# Nanobody variants against a Streptomyces glyoxalase-family protein

The nanobody covers a surface of β-strands and adjoining loops, where aromatic side chains lie among charged and polar ones. The target is a glyoxalase/bleomycin resistance protein/dioxygenase from Streptomyces. All structures and binding changes described here are computed, not measured in the laboratory.

Target sequence: MARMETNRADDIGGGCGADEEVIPVLRVADAAVAVAWYARLGFVQQWEHRFEPGLPVFTEVARGRVRLFLSEHMGDARPDTLVHLRVTDLDAVAAEFGAEPEEQPWGRETELRDPDGNRLRVGSVDG

Starting nanobody: QVQLQESGGGLVQPGGSLRLSCSASGSLGKNYIVGWYRQALGKQRELVANIKYDGSTNYIDSVKGRFTISRDNAKNMVYLQMNSLKPEDTAVYFCNAILFRYEGGIDIGRYWGQGTQVTVSS

This is the structural model for those sequences.
């Protein structure tokens, strides 16, 4: 059972106890390739794990408070998963990927596909 | 279950060194990744370094070449040697252990120590 609580967050954030979160698990064929792709979005690999040599990799990438798990294990997630990502630097992300954000009533957004077909719908934190 | 206790923090001048230690109350076997995170005042906690049972390591870029993580599996100890310390290394440093299991899918547990203050100041 994963425990997400930090011992020091309550002292800084005003005493609400543990922060709740959701961590999506995305299916990837090759964790190293995926980690490199998510690095272009500003994610930094936190750890990776393999139970035995030759077995599938499981890894975490993080960008600030945003965490994603990337799994080569076929049973952990289905490919082609959609997630929404809200960022403070949408224009920089769009430039990195050669994308043109579309105008929506709630703000600009663009959809990116990772090497495994997972879709990230990227918008601004204010939208 | 596993409880982690840090030690070795303190006040040091820029360019100085400190060695942090983390003791575990239980065995940290092959399916544990153990490491250090840090949190500076007003900032989010960030990874510093981690180490697997087989000794393989990972570091964030800002500490590469200055920090060395090591692990004594027989003593259930993890160490962070911090050299060439800079004011931006000032933070509370937390020991962390991540346990991995496969139970119809990947299952993980995370364990945190209470933290130890490192202050780099003239």
């Amino acid at each position: 059972m994963a425990r997400m609580e930090t011992n020091r967050a309550d002292d800084i954030g005003g005493g609400c106890g543990a922060d709740e979160e959701v961590i999506p698990v995305l299916r990837v064929a090759d964790a190293a390739v995926a980690v490199a792709w998510y690095a272009r979005l500003g994610f930094v690999q936190q750890w990776e794990h393999r139970f035995e040599p030759g077995l599938p990799v499981f890894t975490e990438v993080a960008r600030g408070r945003v965490r994603l798990f990337l799994s080569e294990h076929m049973g952990d997630a289905r490919p082609d998963t959609l997630v929404h990502l809200r960022v403070t630097d949408l224009d920089a992300v769009a430039a990195e990927f050669g994308a043109e954000p579309e105008e929506q009533p709630w703000g600009r957004e663009t959809e990116l596909r990772d090497p495994d077909g997972n879709r990230l719908r990227v918008g601004s934190v204010d939208g | 279950q596993v409880q982690l206790q840090e030690s070795g923090g303190g006040l040091v001048q820029p360019g100085g060194s400190l060695r942090l230690s983390c003791s575990a109350s239980g065995s940290l076997g092959k399916n544990y990744i153990v490491g250090w995170y840090r949190q500076a005042l007003g900032k989010q906690r960030e990874l510093v370094a981690n180490i697997k049972y087989d000794g393989s390591t990972n570091y964030i870029d800002s500490v590469k070449g200055r920090f060395t993580i090591s692990r004594d599996n027989a003593k259930n100890m993890v160490y962070l040697q911090m050299n060439s310390l800079k004011p931006e290394d000032t933070a509370v440093y937390f020991c962390n252990a991540i346990l991995f299991r496969y139970e119809g899918g990947i299952d993980i547990g995370r364990y945190w120590g209470q933290g130890t203050q490192v202050t780099v100041s003239s």

Numbering is sequential along each chain and follows no antibody scheme. Each variant mutates the incumbent, the best nanobody so far, and is compared with it.

## 1. K30E/I106L/R110E

If K30E/I106L/R110E were introduced, binding would probably be severely compromised. The variant has no reliable pose. In the incumbent, Lys30 (CDR1) and Arg110 (CDR3) form salt bridges with target Glu52 and Glu60, so the two glutamates may turn attraction into repulsion. Leu106 also reshapes a CDR3 side chain that rests against target Phe51, Phe58, His73 and Asp76.

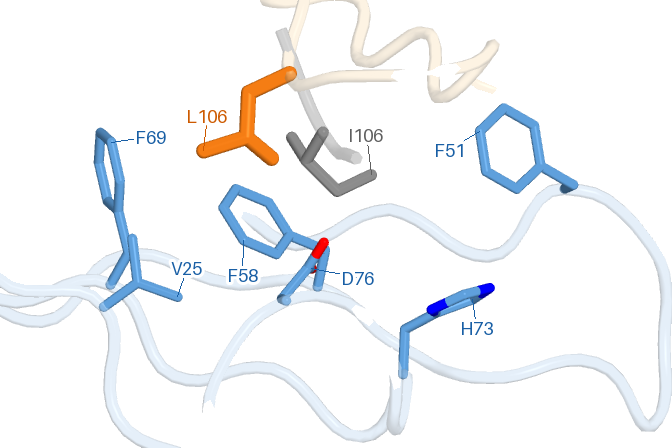
I106L near target Phe51, Phe58, His73 and Asp76, with the old side chain gray, the new one orange and target residues blue. Each close-up shows one of several predicted models, with close polar atoms joined by dashes; the description keeps to bonds found in a majority of the models.

## 2. F100Y/G105N/I106L

Introducing F100Y/G105N/I106L is expected to lower binding sharply. The model cannot place this variant with confidence. The incumbent's Phe100 (CDR3) lies against target Trp47, His49, Phe51 and Phe58, where an added hydroxyl may fit poorly. Replacing Gly105 and moving the branch point of Ile106 could also strain the loop.

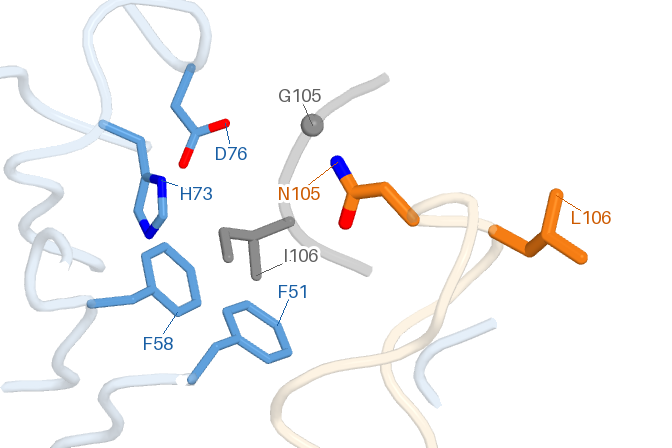
I106L and G105N, overlaid on the incumbent's pose, with target Phe51, Phe58, His73 and Asp76.

## 3. K30R/N50P/R110N

In the computational screen, K30R/N50P/R110N is predicted to weaken binding greatly. No dependable pose emerges. Arg30 preserves the charge, but proline cannot reproduce the hydrogen bond from Asn50 (CDR2) to the backbone of target Gln46. Neutral Asn110 cannot form the salt bridge to target Glu60.

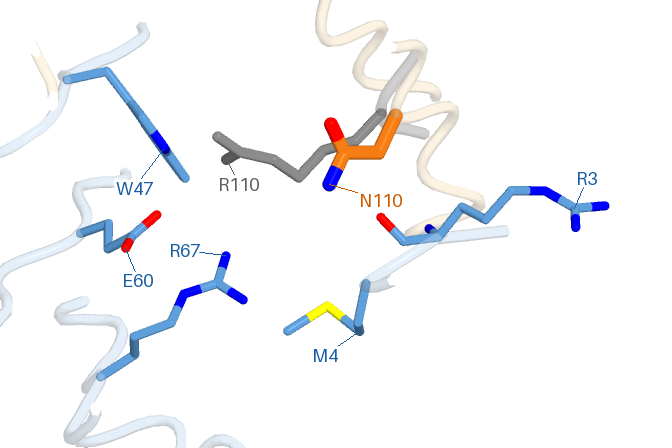
R110N, overlaid on the incumbent's pose, with target Trp47, Glu60 and Arg67.

## 4. K52Q/I106Y/D107Y

Predicted binding for K52Q/I106Y/D107Y is far below the incumbent's. The nanobody docks differently: Lys52 (CDR2) hydrogen-bonds to the backbone of target Glu48, whereas Gln52 reaches the backbone of target Glu72 and Met74. Tyr106 only grazes target Phe51, which Tyr107 now contacts. Tyrosine may be too bulky for the site that Ile106 fills.

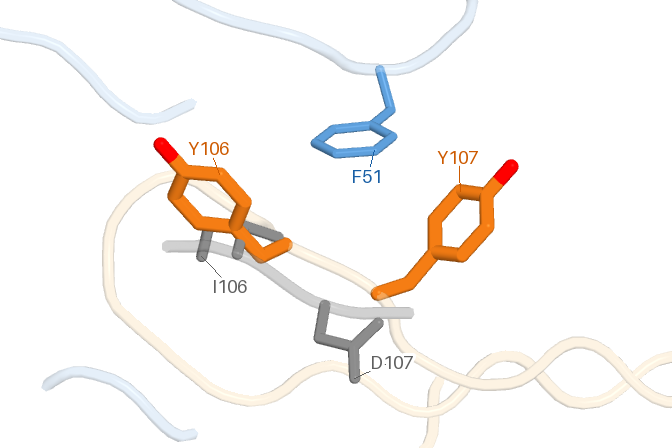
I106Y and D107Y with target Phe51, the old binder overlaid on the new pose.

## 5. K52Y/R101S/R110Y

Swapping in K52Y/R101S/R110Y should leave an about equally good binder, by prediction, and the incumbent is retained. Tyr52 loses the hydrogen bond to target Glu48, while Ser101 stays peripheral. Tyr110 gives up the salt bridge to target Glu60, but meets target Thr6 and hydrogen-bonds to target Asn7 and Arg67. Relief of repulsion from Arg67, together with a new contact between binder Ile33 and target Trp47, may offset the losses.

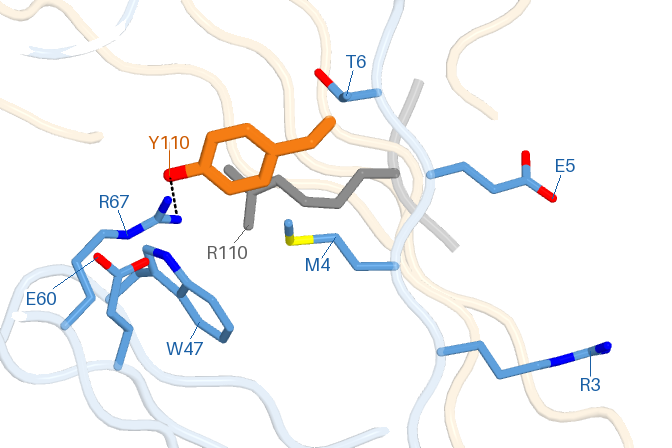
R110Y with target Thr6, Trp47, Glu60 and Arg67.

## 6. N58L/F100P/Y102L

With N58L/F100P/Y102L, binding would probably be badly impaired. The placement becomes uncertain. Asn58 (CDR2) is marginal to the interface, but Phe100 and Tyr102 (CDR3) both cover target Phe51, and Tyr102 also meets target His73. Removing both rings plausibly strips away much of the nonpolar contact.

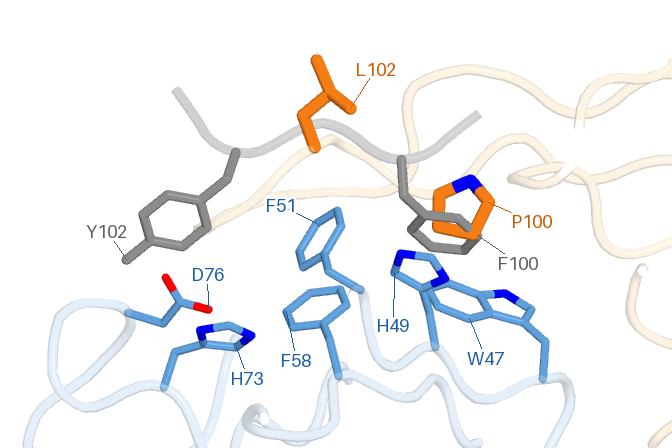
F100P and Y102L with target Trp47, His49, Phe51, Phe58 and His73.

## 7. I106V/D107R/I108P

Introducing I106V/D107R/I108P is predicted to reduce binding drastically. No convincing complex is obtained. The incumbent's Ile108 (CDR3) sits against target Trp47 and Phe69, and proline may both lose that fit and distort the backbone. The smaller Val106 and the charge reversal at 107 cannot be judged separately.

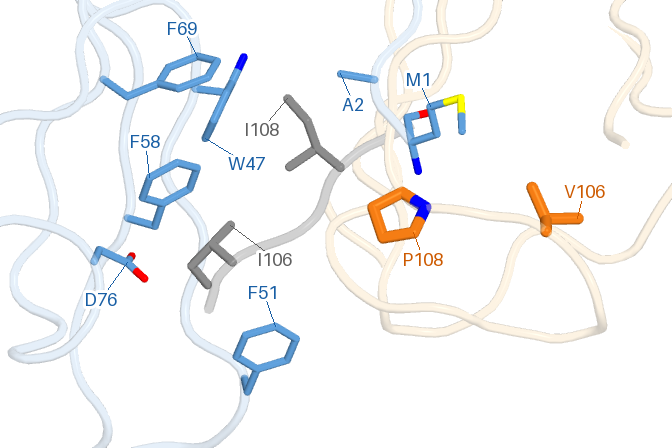
I106V and I108P, overlaid on the incumbent's pose, with target Trp47, Phe51, Phe58 and Phe69.

## 8. N31H/I106V/D107H

The screen predicts that N31H/I106V/D107H strengthens binding, and this variant becomes the incumbent. Val106 keeps the contacts of isoleucine, including the backbone hydrogen bond to target Asp76. His31 (CDR1) rests against target Phe51, where Asn31 also reaches target His49. His107 has no persistent partner, and Asp107 only brushes the target's N-terminus. The pose shifts, but the contacts do not explain the gain.

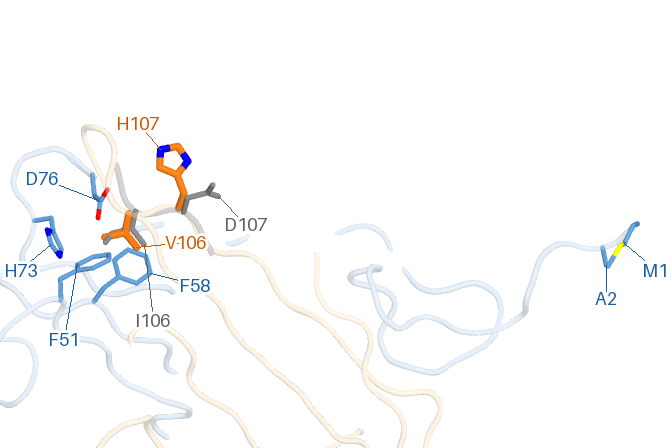
I106V and D107H with target Phe51, Phe58, His73 and Asp76.

## 9. N58L/G105T/I108G

Binding of N58L/G105T/I108G is predicted to fall below that of the new incumbent. Gly108 loses target Trp47 and Phe69, and in the shifted pose binder Phe100 and Tyr102 both leave target Phe51. Thr105 makes only slight contact. Leu58 gains target Gln45 and binder Lys52 forms a salt bridge with target Glu48, apparently too little to replace the lost packing.

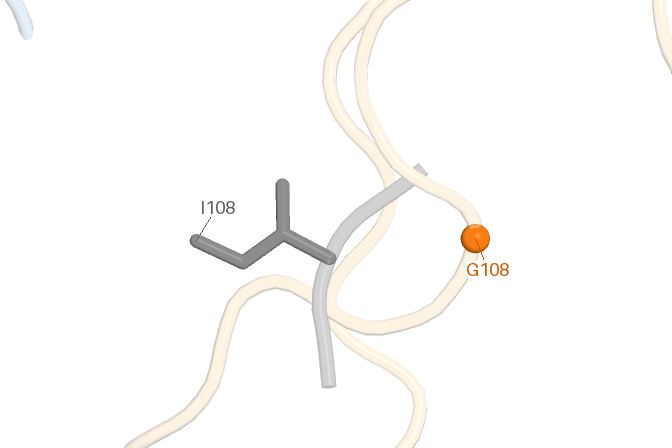
I108G, the old binder overlaid on the new pose, with no target residue near enough to be drawn.

## 10. I33T/I98E/Y102H

Swapping in I33T/I98E/Y102H is expected to leave a much weaker binder. Its pose is unresolved. All three side chains become more polar, and Glu98 (CDR3) puts a charge where isoleucine meets target Trp47. Burying a carboxylate there is probably costly, and His102 may cover target Phe51 less well than tyrosine.

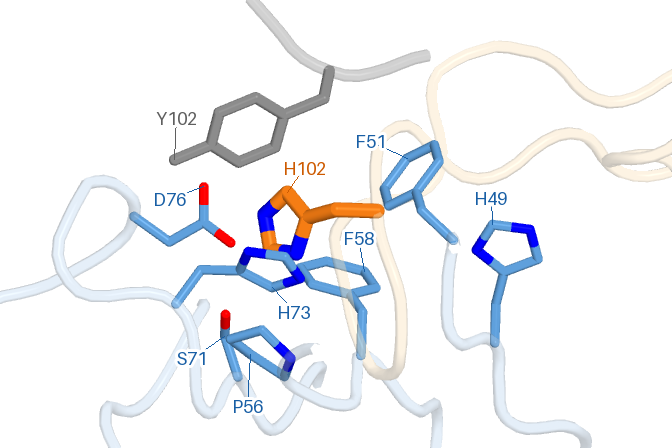
Y102H, overlaid on the incumbent's pose, with target Phe51, Phe58 and His73.

## 11. H31N/Y102E/V106I

If H31N/Y102E/V106I were made, binding would probably suffer greatly. Asn31 and Ile106 restore the starting residues and their contacts. Glu102 still touches target Phe51 but loses target His73. An acid is a poor substitute for a ring on this aromatic surface, although the reversions may share responsibility.

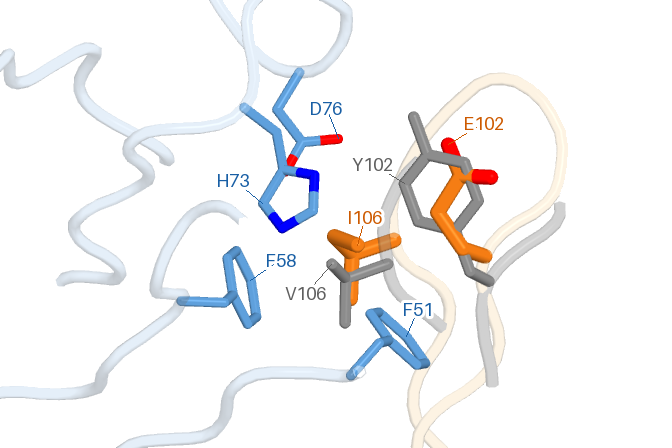
V106I and Y102E with target Phe51, Phe58, His73 and Asp76.

## 12. I98M/Y102R/Y111W

Introducing I98M/Y102R/Y111W is predicted to lower binding steeply. Met98 keeps contact with target Trp47, and position 111 remains off the interface. Arg102 merely skims target Phe51 and Glu52, while binder Val106 loses target Phe51 and His73. This suggests that Tyr102 helps to seat the neighbouring part of CDR3.

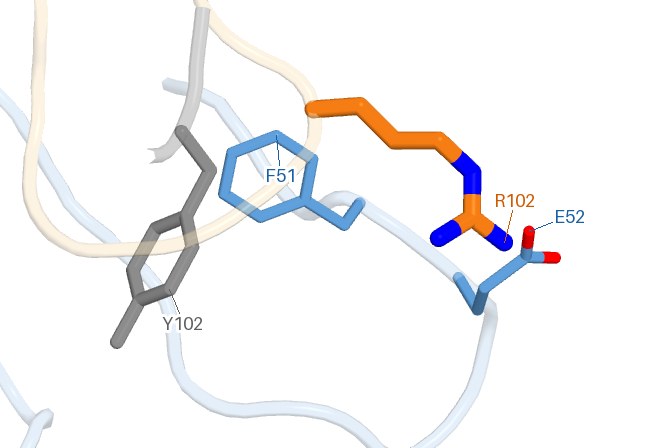
Y102R with target Phe51 and Glu52, the old binder overlaid on the new pose.

## 13. F100W/G104R/Y111V

In the screen, F100W/G104R/Y111V is predicted to weaken binding substantially. Trp100 retains target Trp47, His49 and Phe51, while Arg104 and Val111 contribute little or no contact. The pose shifts, and although binder His31 and Tyr53 gain hydrogen bonds, binder Leu47 and Asn50 release target Gln46. The larger ring may displace the nanobody from that strand.

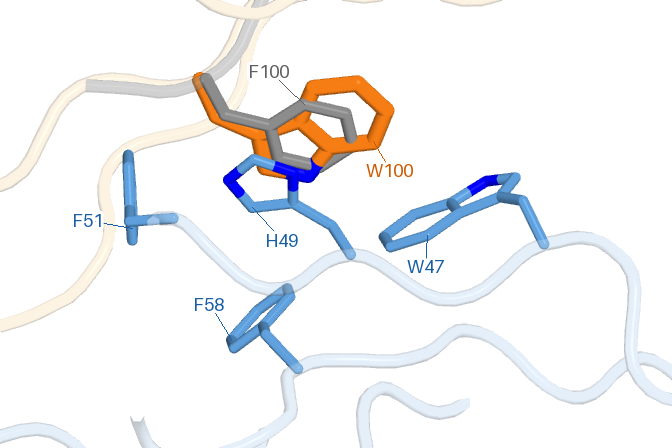
F100W with target Trp47, His49, Phe51 and Phe58.

## 14. N58T/Y102L/Y111I

Predicted binding for N58T/Y102L/Y111I is worse than the incumbent's. Neither Thr58 nor Ile111 engages the target steadily. Leu102 keeps both target Phe51 and His73, which may explain why the decline is milder than in the variants carrying Glu102 or Arg102. It may still lack the broad, flat face of tyrosine.

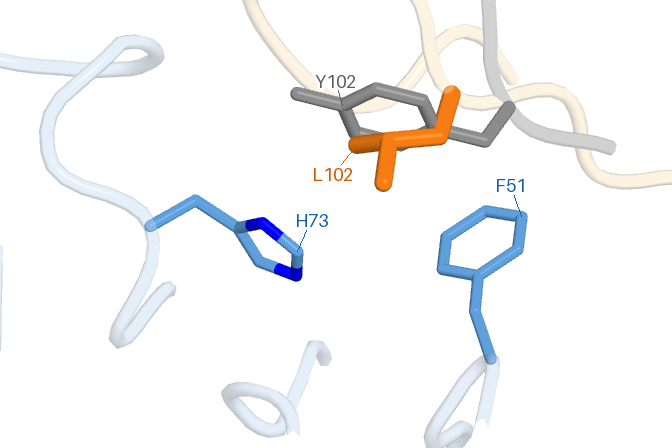
Y102L with target Phe51 and His73.

## 15. H31Y/G104T/G105Q

Swapping in H31Y/G104T/G105Q is expected to give a weaker binder. Tyr31 keeps target Phe51 and adds target His49 and a hydrogen bond to target Glu52, while Gln105 settles against target Asp76. These gains do not account for the decline. One possibility is that CDR3 needs the backbone freedom of its two glycines.

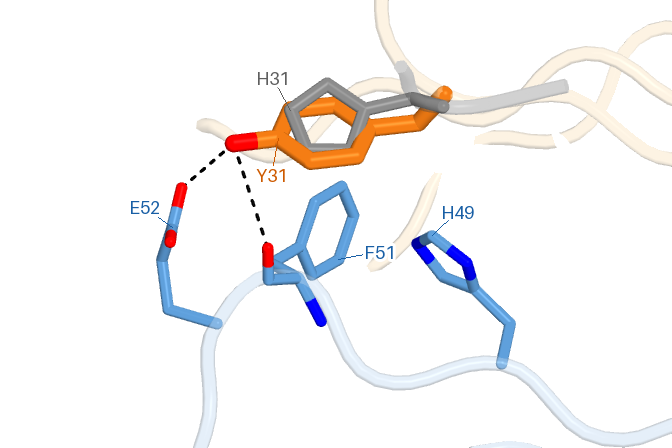
H31Y with target His49, Phe51 and Glu52.

## 16. Y102A/G104N/G105R

With Y102A/G104N/G105R, binding would probably be heavily compromised. Ala102 loses target His73 and scarcely reaches target Phe51, and Asn104 and Arg105 make only glancing contacts. Binder Val106 loses target Phe51 and its backbone hydrogen bond to target Asp76. Removing the ring and both glycines appears to unseat the loop.

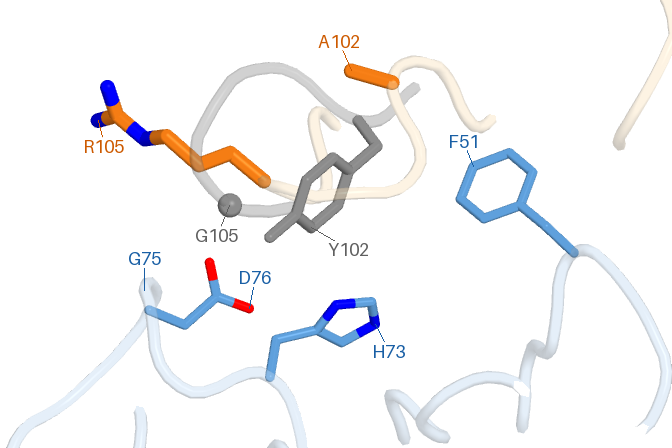
Y102A and G105R with target Phe51, His73, Gly75 and Asp76.

## 17. F100Y/R101Y/Y102F

Introducing F100Y/R101Y/Y102F is predicted to cut binding sharply. No trustworthy pose is found, although both rings facing target Phe51 remain aromatic. Tyr100 also occurs in variant 2, consistent with poor tolerance of a hydroxyl there. The new ring at 101 or the missing hydroxyl at 102 could matter as much.

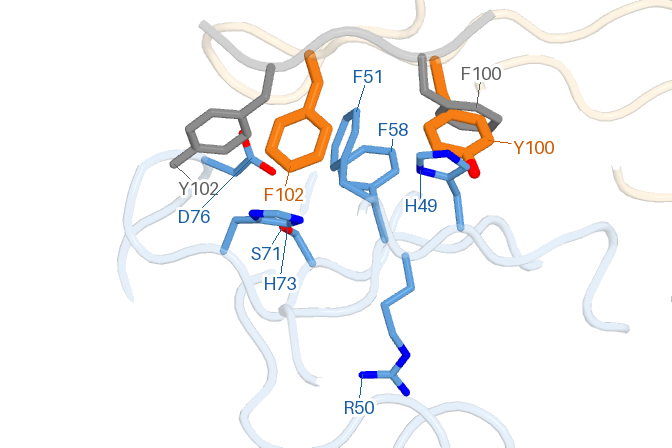
F100Y and Y102F, overlaid on the incumbent's pose, with target His49, Phe51, Phe58 and His73.

## 18. K30S/I98V/R101E

The screen predicts stronger binding for K30S/I98V/R101E, which becomes the incumbent. Ser30 abandons the salt bridge to target Glu52, so that pair is dispensable here. Val98 keeps target Trp47, and Glu101 stays at the margin of target Phe51. Binder His31 gains a hydrogen bond to the backbone of target Phe51 in the shifted pose. Closer seating of CDR1 may help, but no single mutation can be credited.

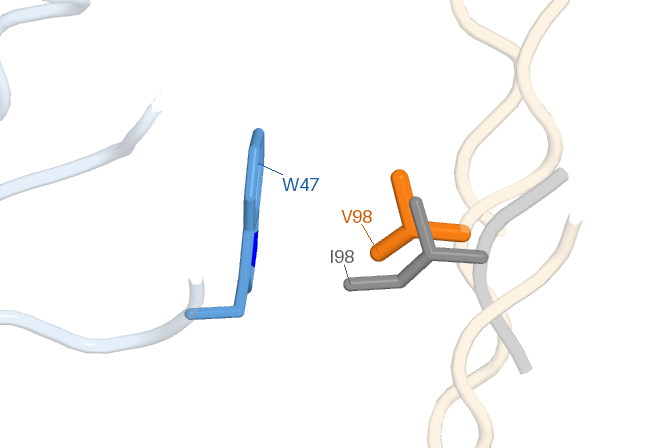
I98V with target Trp47.

## Final design and what the target favors

Variant 18 is the best overall. It carries K30S/N31H/I98V/R101E/I106V/D107H and is predicted to bind far better than the starting nanobody, with a confidently modelled interface.

Final nanobody: QVQLQESGGGLVQPGGSLRLSCSASGSLGSHYIVGWYRQALGKQRELVANIKYDGSTNYIDSVKGRFTISRDNAKNMVYLQMNSLKPEDTAVYFCNAVLFEYEGGVHIGRYWGQGTQVTVSS

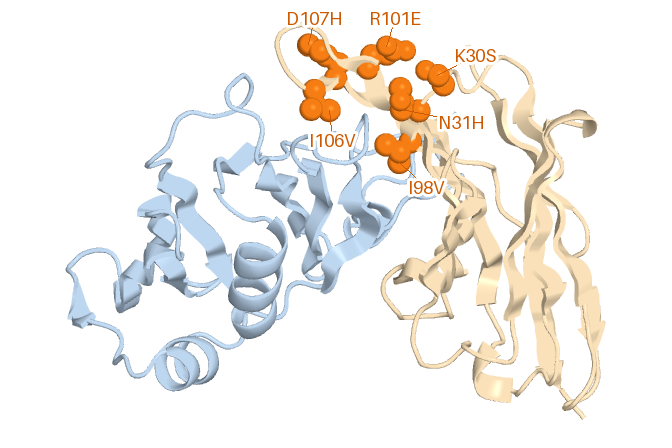
The final complex, with the target pale blue, the binder pale orange and side chains that differ from the start as orange spheres.

The predictions favor a close nonpolar fit between CDR3 and the target's aromatic surface. Binder Phe100 covers target Trp47, His49 and Phe51, and binder Tyr102 spans target Phe51 and His73. Every variant replacing either ring fares worse, though always alongside other mutations. Branched aliphatic residues suit the flanking positions: Val98 against target Trp47, Val106 against target Phe51, Phe58 and His73, and Ile108 against target Phe69.

Around this core, the predictions favor hydrogen bonds to the target's backbone, from binder His31, Asn50, Lys52, Tyr53 and Val106. Salt bridges appear more negotiable, since the one from Lys30 can be lost and Arg110 gives way to tyrosine in a variant of similar predicted strength.

The models argue against charges at binder positions 98 and 102, extra bulk at 100 and 106, proline at contact positions, and replacement of Gly104, Gly105 or Ile108. Added peripheral contacts do not appear to compensate for disturbing the packing around target Phe51.